Substitutions in an antibody Fv modelled against a fungal carrier domain

The target is the carrier domain of nonribosomal peptide synthetase 2 from Cochliobolus heterostrophus. The site is a largely helical surface with an adjoining loop, rich in charged side chains. All structures and binding changes described here are computed, and none is measured.

Target sequence: ELLSQWERDVSQLLIRMLATSSDKLKRTSSFFNLGIDSVSAIRFCSELRKAGLGDYSVSEVLKHPSIASLASLKKLQS

Starting design: VH: EVQLVESGGGLVQPGGSLRLSCAASGLTLRKHVMSWVRQAPGKGLEWVSVFDDDRNTNNADSVKGRFTISRDNSKNTLYLQMNSLRAEDTAVYYCARLNILLGLDVWGQGTTVTVSS VL: DIQMTQSPSSLSASVGDRVTITCRASQSIRNDLNWYQQKPGKAPKLLIYAASSLQSGVPSRFSGSGSGTDFTLTISSLQPEDFAIYYCQEFDDEDEPLTFGPGTKVDIK

Folding the sequences together gives this model.
């Protein structure tokens, strides 16, 4: 269901950050329904950067609140 | 295209000091967690130091108080200041990116430090 | 204070052999285990992360397995370029230091 290595890596990061399971996380799952709010979005952006998965703003995450939607921004890894 | 190039190694007497540099290209160091890893001749790998940001650095117990990791964002360069050097610090020193998900996924080629009288 | 051990410390093998290297942590590290390859005179190269995930560009003959305290790196059919030292490493995104195993040398028979 996850289409790329980037999506798999983001999924692993979300599982660790949110203490959730892989069976509850689909590429279309809303970050908000998983428990991300404006405060935790700041942490998520920092972790994405430190994992080499892209340099995203909080606004971008909030406007694109799923793995699939965030992937559409085509940020480069590294 | 991503490269880390260490420099500044050499021969130094015990008790001396040396500063290692790691120049990055294709990678903006400010955006990443960086690490130094060393390898003594014929021995395994040993983690030395990590730099997340100015408030989040950590050194291995074996070098704590003697080594200081730092970063100059304008030069895109990581540093390791090594003071009070000992023979046991003799090693090849590698600069590496610490990807919080993958681990040490980008490595330089290393610079050799020899501490000998 | 996590200690990492590796078995064997060295082995000799022929091209085409299936090679298995093991790594043991002194306490559970879940799947926070990486494998690195180091050829003589070269920097280490990340092969496997999260116990079983293959790093980009690593040939599919490499695989990793295990969780908790016992982990395995397998090379399904050894190639000439695989003669190297292999290190496991405990990696936890919350903890430092990054503890390496002592290495396993794979030599030509």
């Amino acid at each position: 269901e996850l289409l790329s290595q980037w999506e798999r890596d983001v999924s692993q990061l979300l599982i660790r950050m949110l203490a959730t399971s892989s069976d509850k996380l689909k590429r279309t799952s809303s970050f908000f329904n998983l428990g991300i709010d404006s405060v935790s979005a700041i942490r998520f952006c920092s972790e994405l950067r430190k994992a080499g998965l892209g340099d995203y703003s909080v606004s971008e995450v909030l406007k694109h609140p799923s793995i699939a939607s965030l992937a559409s921004l085509k940020k480069l890894q590294s | 295209e991503v490269q880390l190039v260490e420099s500044g190694g050499g021969l130094v007497q015990p008790g001396g000091s040396l500063r290692l540099s790691c120049a990055a290209s294709g990678l903006t160091l400010r955006k990443h967690v960086m690490s130094w890893v060393r390898q003594a001749p014929g021995k395994g790998l040993e983690w030395v130091s990590v730099f997340d940001d100015d408030r989040n650095t950590n050194n291995a117990d074996s070098v704590k108080g003697r080594f200081t990791i730092s970063r100059d964002n304008s030069k895109n360069t990581l540093y390791l200041q090594m003071n009070s050097l000992r023979a046991e610090d003799t090693a090849v020193y590698y600069c590496a990116r610490l990807n919080i998900l993958l681990g040490l996924d980008v490595w330089g080629q290393g610079t050799t430090v020899t501490v000998s009288s | 204070d996590i200690q990492m051990t590796q078995s064997p410390s060295s082995l000799s093998a022929s091209v085409g052999d299936r090679v298995t290297i093991t790594c043991r942590a002194s306490q559970s590290i879940r799947n926070d285990l990486n494998w690195y390859q180091q050829k003589p005179g070269k920097a280490p190269k990340l092969l496997i992360y999260a116990a079983s995930s293959l790093q980009s560009g690593v040939p599919s003959r490499f695989s990793g397995s295990g969780s908790g305290t016992d982990f395995t790196l397998t090379i399904s059919s050894l190639q000439p370029e695989d003669f190297a030292i292999y290190y496991c490493q405990e990696f936890d995104d919350e903890d430092e230091p990054l503890t390496f195993g002592p290495g396993t040398k794979v030599d030509i028979k």

Residues are numbered sequentially along each chain, without an antibody numbering scheme. Each mutant is built on and compared with the working design, the best one so far.

The first substitution is heavy-chain Asn99→Tyr, in CDR-H3, where asparagine rests on target Ala51 and hydrogen-bonds to its backbone. Predicted affinity decreases. The mutant has no reliable pose, though a rigid ring may fit poorly so near the target backbone.

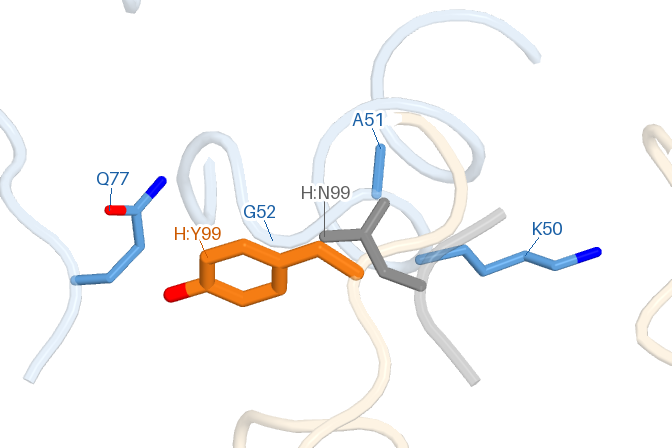
Heavy-chain Asn99→Tyr near target Lys50, Ala51 and Gly52, with the old side chain gray, the new one orange and target residues blue. Dashes in these pictures mark polar contacts in a single prediction; a bond that most other predictions lack is treated as absent in the text.

Heavy-chain Leu101→Pro alters a CDR-H3 residue that lies against target Asp9. This mutant is a poorer predicted binder. Its placement is uncertain, but proline could both shorten the side chain's reach and constrain the loop.

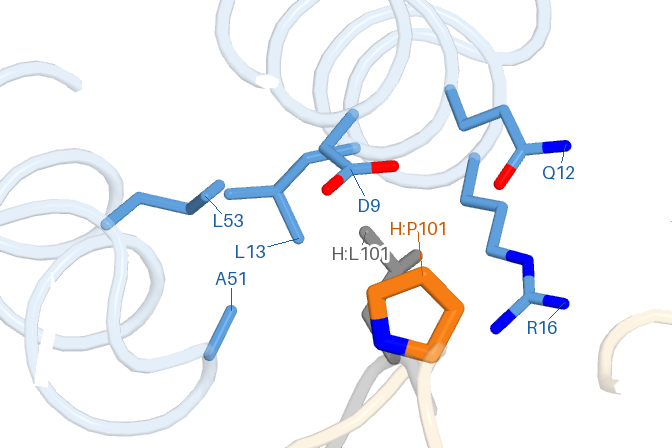
Heavy-chain Leu101→Pro, laid onto the working design's pose near target Asp9, Leu13 and Arg16.

The next mutant combines heavy-chain Gly26→Thr + heavy-chain Ile100→Gln + light-chain Tyr49→His. Gly26, in CDR-H1, grazes target Ser78. Ile100, in CDR-H3, contacts target Glu47, Lys50 and Ala51 and shares a backbone hydrogen bond with Lys50, while framework Tyr49 hydrogen-bonds to target Gln5. The modelled interface deteriorates. No dependable pose emerges, and no single substitution can be blamed.

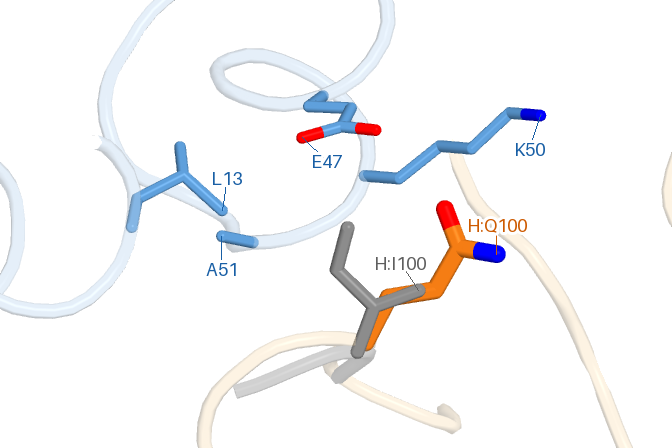
Heavy-chain Ile100→Gln, laid onto the working design's pose near target Glu47, Lys50 and Ala51.

Heavy-chain Leu101→Phe places an aromatic ring at the position touching target Asp9. The modelled interaction gets much weaker. The complex is not confidently placed, and the ring may be too broad for the space leucine occupies.

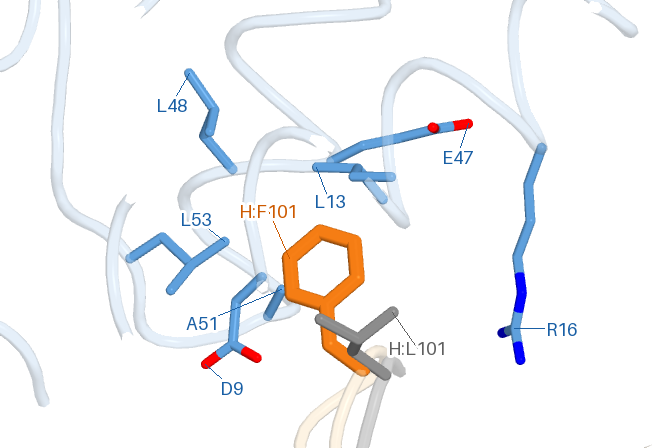
Heavy-chain Leu101→Phe, laid onto the working design's pose near target Asp9, Leu13 and Leu53.

In CDR-H2, heavy-chain Asp52→Tyr replaces the salt-bridge partner of target Lys50. The mutant scores far below the working design. It has no trustworthy pose, but exchanging a compact counter-charge for a large neutral ring is a plausible cause.

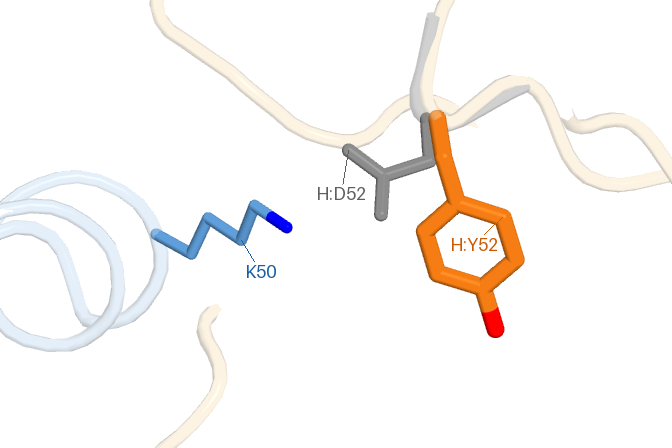
Heavy-chain Asp52→Tyr, laid onto the working design's pose beside target Lys50.

Heavy-chain Asn99→Arg revisits the residue hydrogen-bonded to the backbone of target Ala51. Predicted affinity increases, and the mutant becomes the working design. Arginine still lies on Ala51, without the hydrogen bond, and heavy-chain Leu102 now meets target Asp9 and Leu53. Heavy-chain Asp52 switches from target Lys50 to Arg49, and heavy-chain Lys31 loses target Arg49 and Asp55. The gain may reflect a reseating of the loops more than any bond made by arginine.

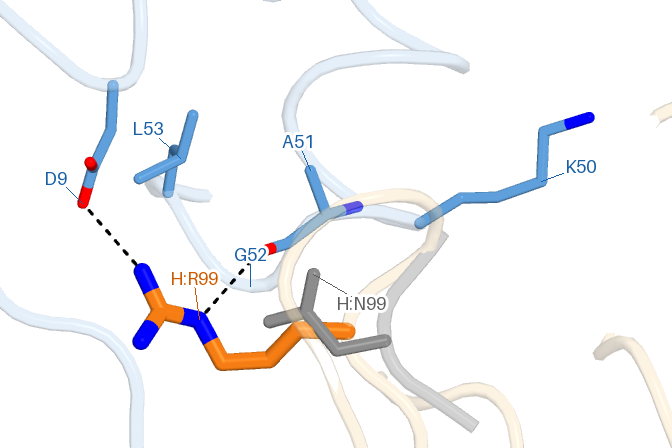
Heavy-chain Asn99→Arg near target Asp9, Ala51 and Leu53.

Heavy-chain Leu102→Arg changes the CDR-H3 residue now resting on target Asp9 and Leu53. The result is a poorer predicted binder. Arginine forms a salt bridge with Asp9, and light-chain Asp93 forms one with target Arg16, but the Leu53 contact disappears, as do hydrogen bonds from light-chain Tyr49 to target Gln5 and Asp9. The new ion pairs apparently fail to repay these losses.

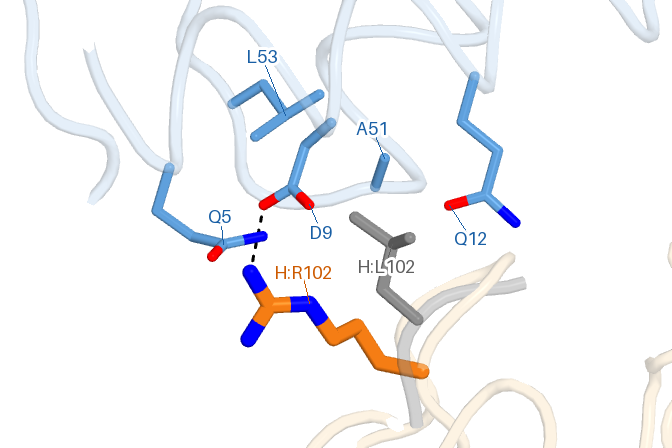
Heavy-chain Leu102→Arg near target Gln5, Asp9 and Leu53.

Heavy-chain Arg99→Lys keeps the positive charge beside target Ala51. Predicted affinity decreases sharply, and no credible pose is found. Since neither lysine's charge nor tyrosine's bulk serves here, arginine's reach and flat guanidinium group may be what matters.

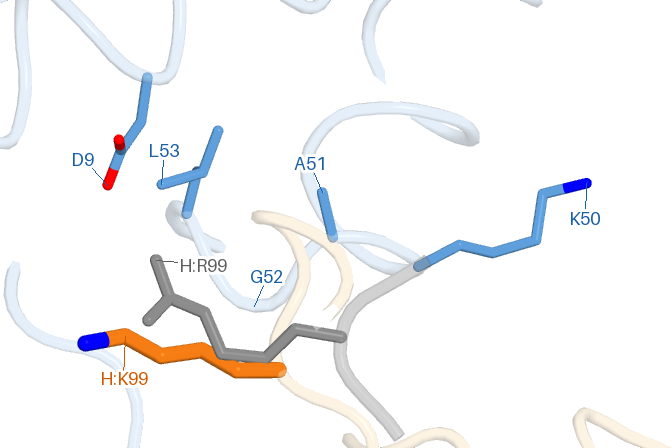
Heavy-chain Arg99→Lys, laid onto the working design's pose near target Lys50, Ala51 and Gly52.

Light-chain Asp93→Tyr concerns a CDR-L3 residue with no persistent target contact. The modelled interface improves greatly, and the substitution is carried forward. Tyrosine lies against target Arg16, Met17 and Glu47 and hydrogen-bonds to Arg43 and Glu47. Heavy-chain Leu101 gains target Leu13, and heavy-chain Asp52 regains its salt bridge with Lys50. The ring probably spans a gap that aspartate cannot, bringing its hydroxyl to polar partners.

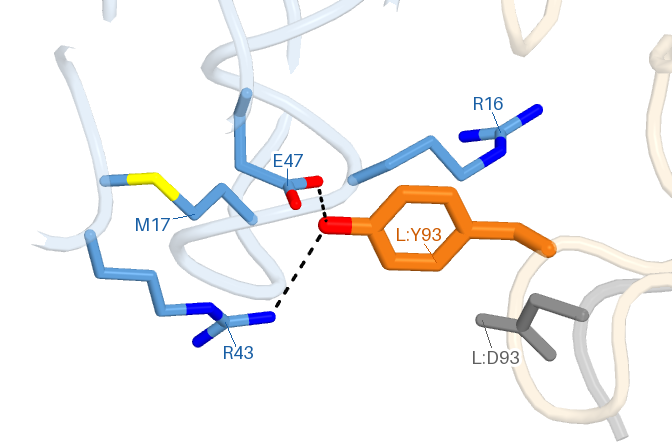
Light-chain Asp93→Tyr among target Arg16, Met17, Arg43 and Glu47.

Next door, light-chain Glu94→Ser replaces another residue lacking a stable hold on the target. The modelled interaction gets much weaker. Serine makes no lasting contact either, so the contacts leave this result unexplained.

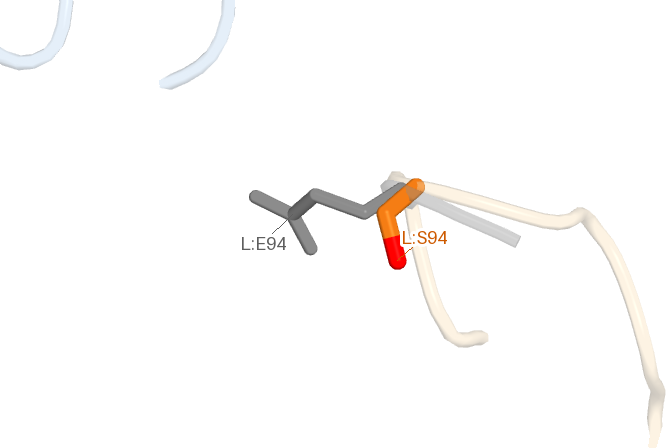
Light-chain Glu94→Ser, with no target residue close enough to be drawn.

Another mutant carries heavy-chain Arg30→His + light-chain Glu94→Ser + light-chain Pro97→Ser. Arg30, in CDR-H1, only brushes target Arg49, and neither CDR-L3 residue engages the target consistently. It scores above the working design and replaces it. Histidine still brushes Arg49, the serines stay uninvolved, and heavy-chain Ile100 loses target Ala51. The contacts do not account for the gain, but the contrast with Glu94→Ser alone shows how much context can matter.

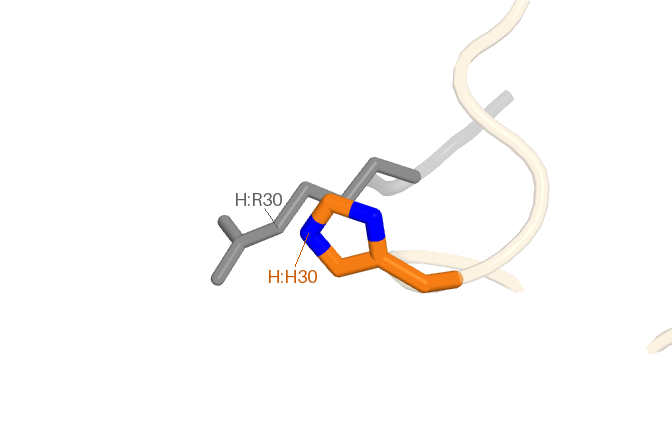
Heavy-chain Arg30→His, with no target residue near enough to be shown.

Heavy-chain Ile100→Leu exchanges isomers at the residue that contacts target Lys50 and hydrogen-bonds to it backbone to backbone. Predicted affinity is essentially unchanged, and isoleucine stays. Leucine preserves both interactions and adds contacts with target Glu47 and Ala51. The backbone bond and an aliphatic surface seem to count for more than the exact branching.

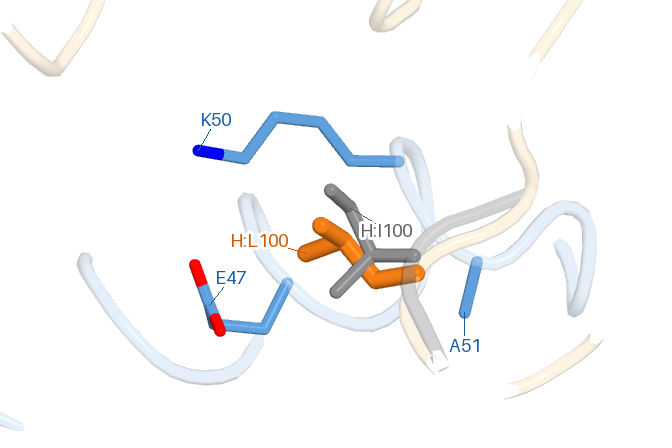
Heavy-chain Ile100→Leu near target Glu47, Lys50 and Ala51.

Heavy-chain Leu101→Gly removes a side chain that now lies on target Leu13 and Arg16. The modelled interface deteriorates. Glycine holds no regular contact, and light-chain Tyr93 loses its hydrogen bond to target Glu47. Together with proline and phenylalanine, this suggests that the space suits a flexible, medium-sized hydrophobic side chain.

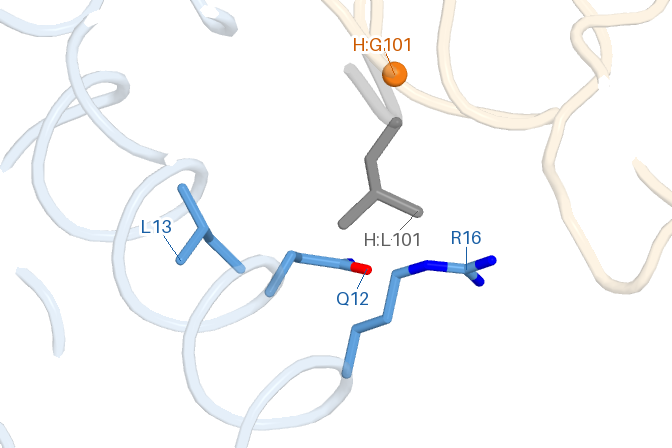
Heavy-chain Leu101→Gly near target Gln12, Leu13 and Arg16.

Light-chain Tyr93→Asn replaces the ring that rests on target Arg16 and hydrogen-bonds to Arg43 and Glu47. The mutant is a far poorer predicted binder. Asparagine keeps none of these contacts, and heavy-chain Leu101 loses target Leu13. Like aspartate, it is probably too short, so removing the negative charge is unlikely to explain tyrosine's advantage.

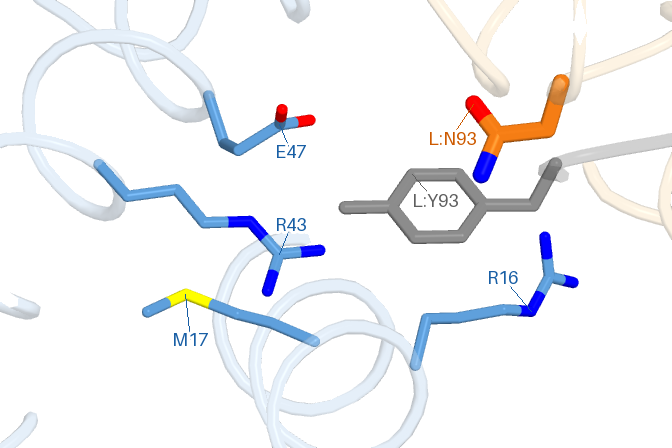
Light-chain Tyr93→Asn near target Arg16, Arg43 and Glu47.

Heavy-chain His30→Phe + heavy-chain Ile100→Val + light-chain Tyr49→Phe alters both chains. His30 skims target Arg49, Ile100 holds target Lys50, and Tyr49 rests on target Asp9 while hydrogen-bonding to it and to Gln5. Predicted affinity decreases steeply, with no reliable pose. Loss of the tyrosine hydroxyl could contribute, but its effect cannot be separated from the others.

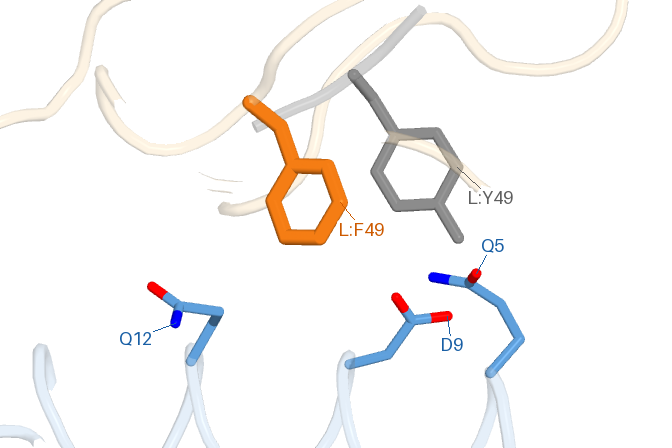
Light-chain Tyr49→Phe near target Gln5, Asp9 and Gln12.

Light-chain Tyr49→Leu changes only the framework residue bonded to target Gln5 and Asp9. It scores far below the working design. The pose is uncertain, but leucine cannot supply those hydrogen bonds, and this polar patch likely needs the hydroxyl, the ring or both.

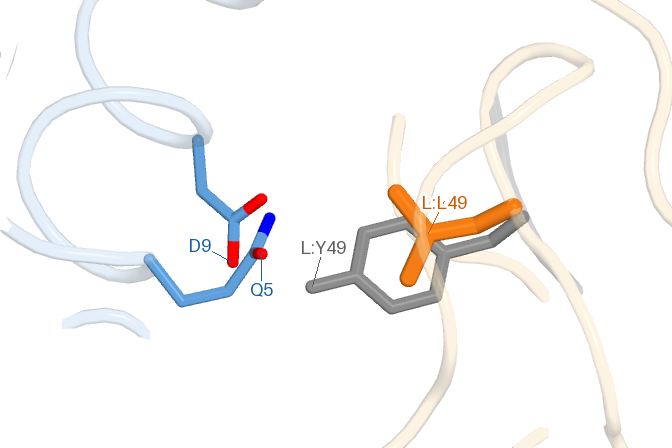
Light-chain Tyr49→Leu, laid onto the working design's pose near target Gln5 and Asp9.

Heavy-chain Asp52→Asn neutralizes the residue that touches target Lys50 and forms a salt bridge with it. The modelled interaction gets weaker. Asparagine keeps the contact without the bridge, and although light-chain Glu96 now pairs with Lys50, heavy-chain Lys31 loses target Arg49. Because the shape hardly changes, the charge itself appears important, consistent with the tyrosine result.

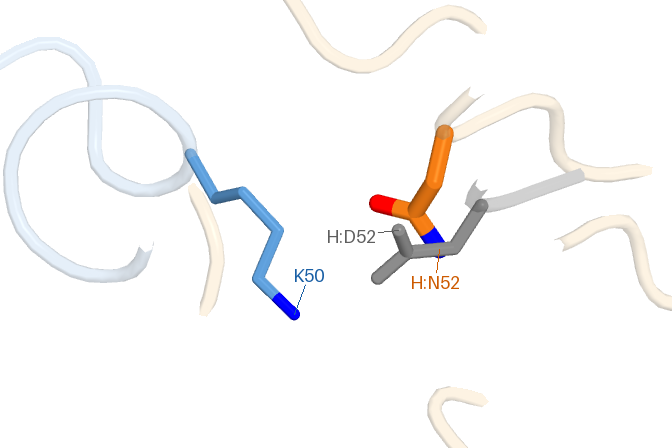
Heavy-chain Asp52→Asn beside target Lys50.

The best design overall carries heavy-chain Arg30→His + Asn99→Arg and light-chain Asp93→Tyr + Glu94→Ser + Pro97→Ser. It is a far better predicted binder than the start, and its interface is modelled with confidence.

Final design: VH: EVQLVESGGGLVQPGGSLRLSCAASGLTLHKHVMSWVRQAPGKGLEWVSVFDDDRNTNNADSVKGRFTISRDNSKNTLYLQMNSLRAEDTAVYYCARLRILLGLDVWGQGTTVTVSS VL: DIQMTQSPSSLSASVGDRVTITCRASQSIRNDLNWYQQKPGKAPKLLIYAASSLQSGVPSRFSGSGSGTDFTLTISSLQPEDFAIYYCQEFDYSDESLTFGPGTKVDIK

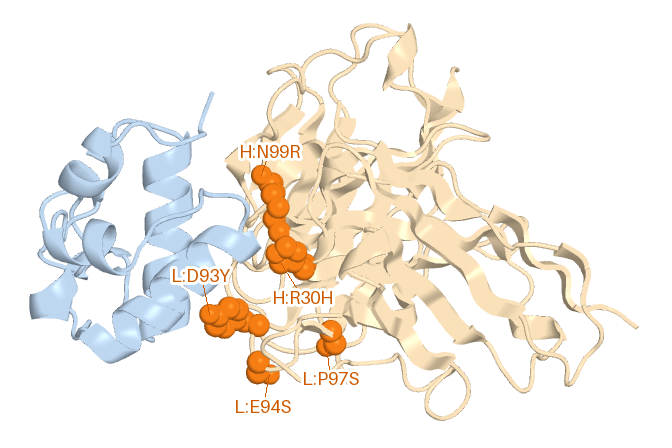
The whole final complex, with the target pale blue, the binder pale orange and side chains that differ from the start as orange spheres.

The predictions favor a binder with tyrosines at light-chain position 93, reaching target Arg16, Arg43 and Glu47, and position 49, bonding to target Gln5 and Asp9. In heavy-chain CDR-H3 they favor arginine at 99 against target Ala51, isoleucine or leucine at 100 against Lys50, and leucines at 101 and 102 covering Leu13 and Leu53. Target Lys50 is best met by a negative charge at heavy-chain 52. The modelled complex also pairs heavy-chain Asp54 with target Arg49 and Lys50, and light-chain Asp32 with target Arg16, though neither aspartate is varied.

The predictions disfavor rings at heavy-chain 52, 99 and 101, lysine at 99, proline or glycine at 101, and smaller replacements for either light-chain tyrosine. They also weigh against trading the hydrophobic contact of heavy-chain Leu102 for a salt bridge, and against changing light-chain Glu94 to serine on its own.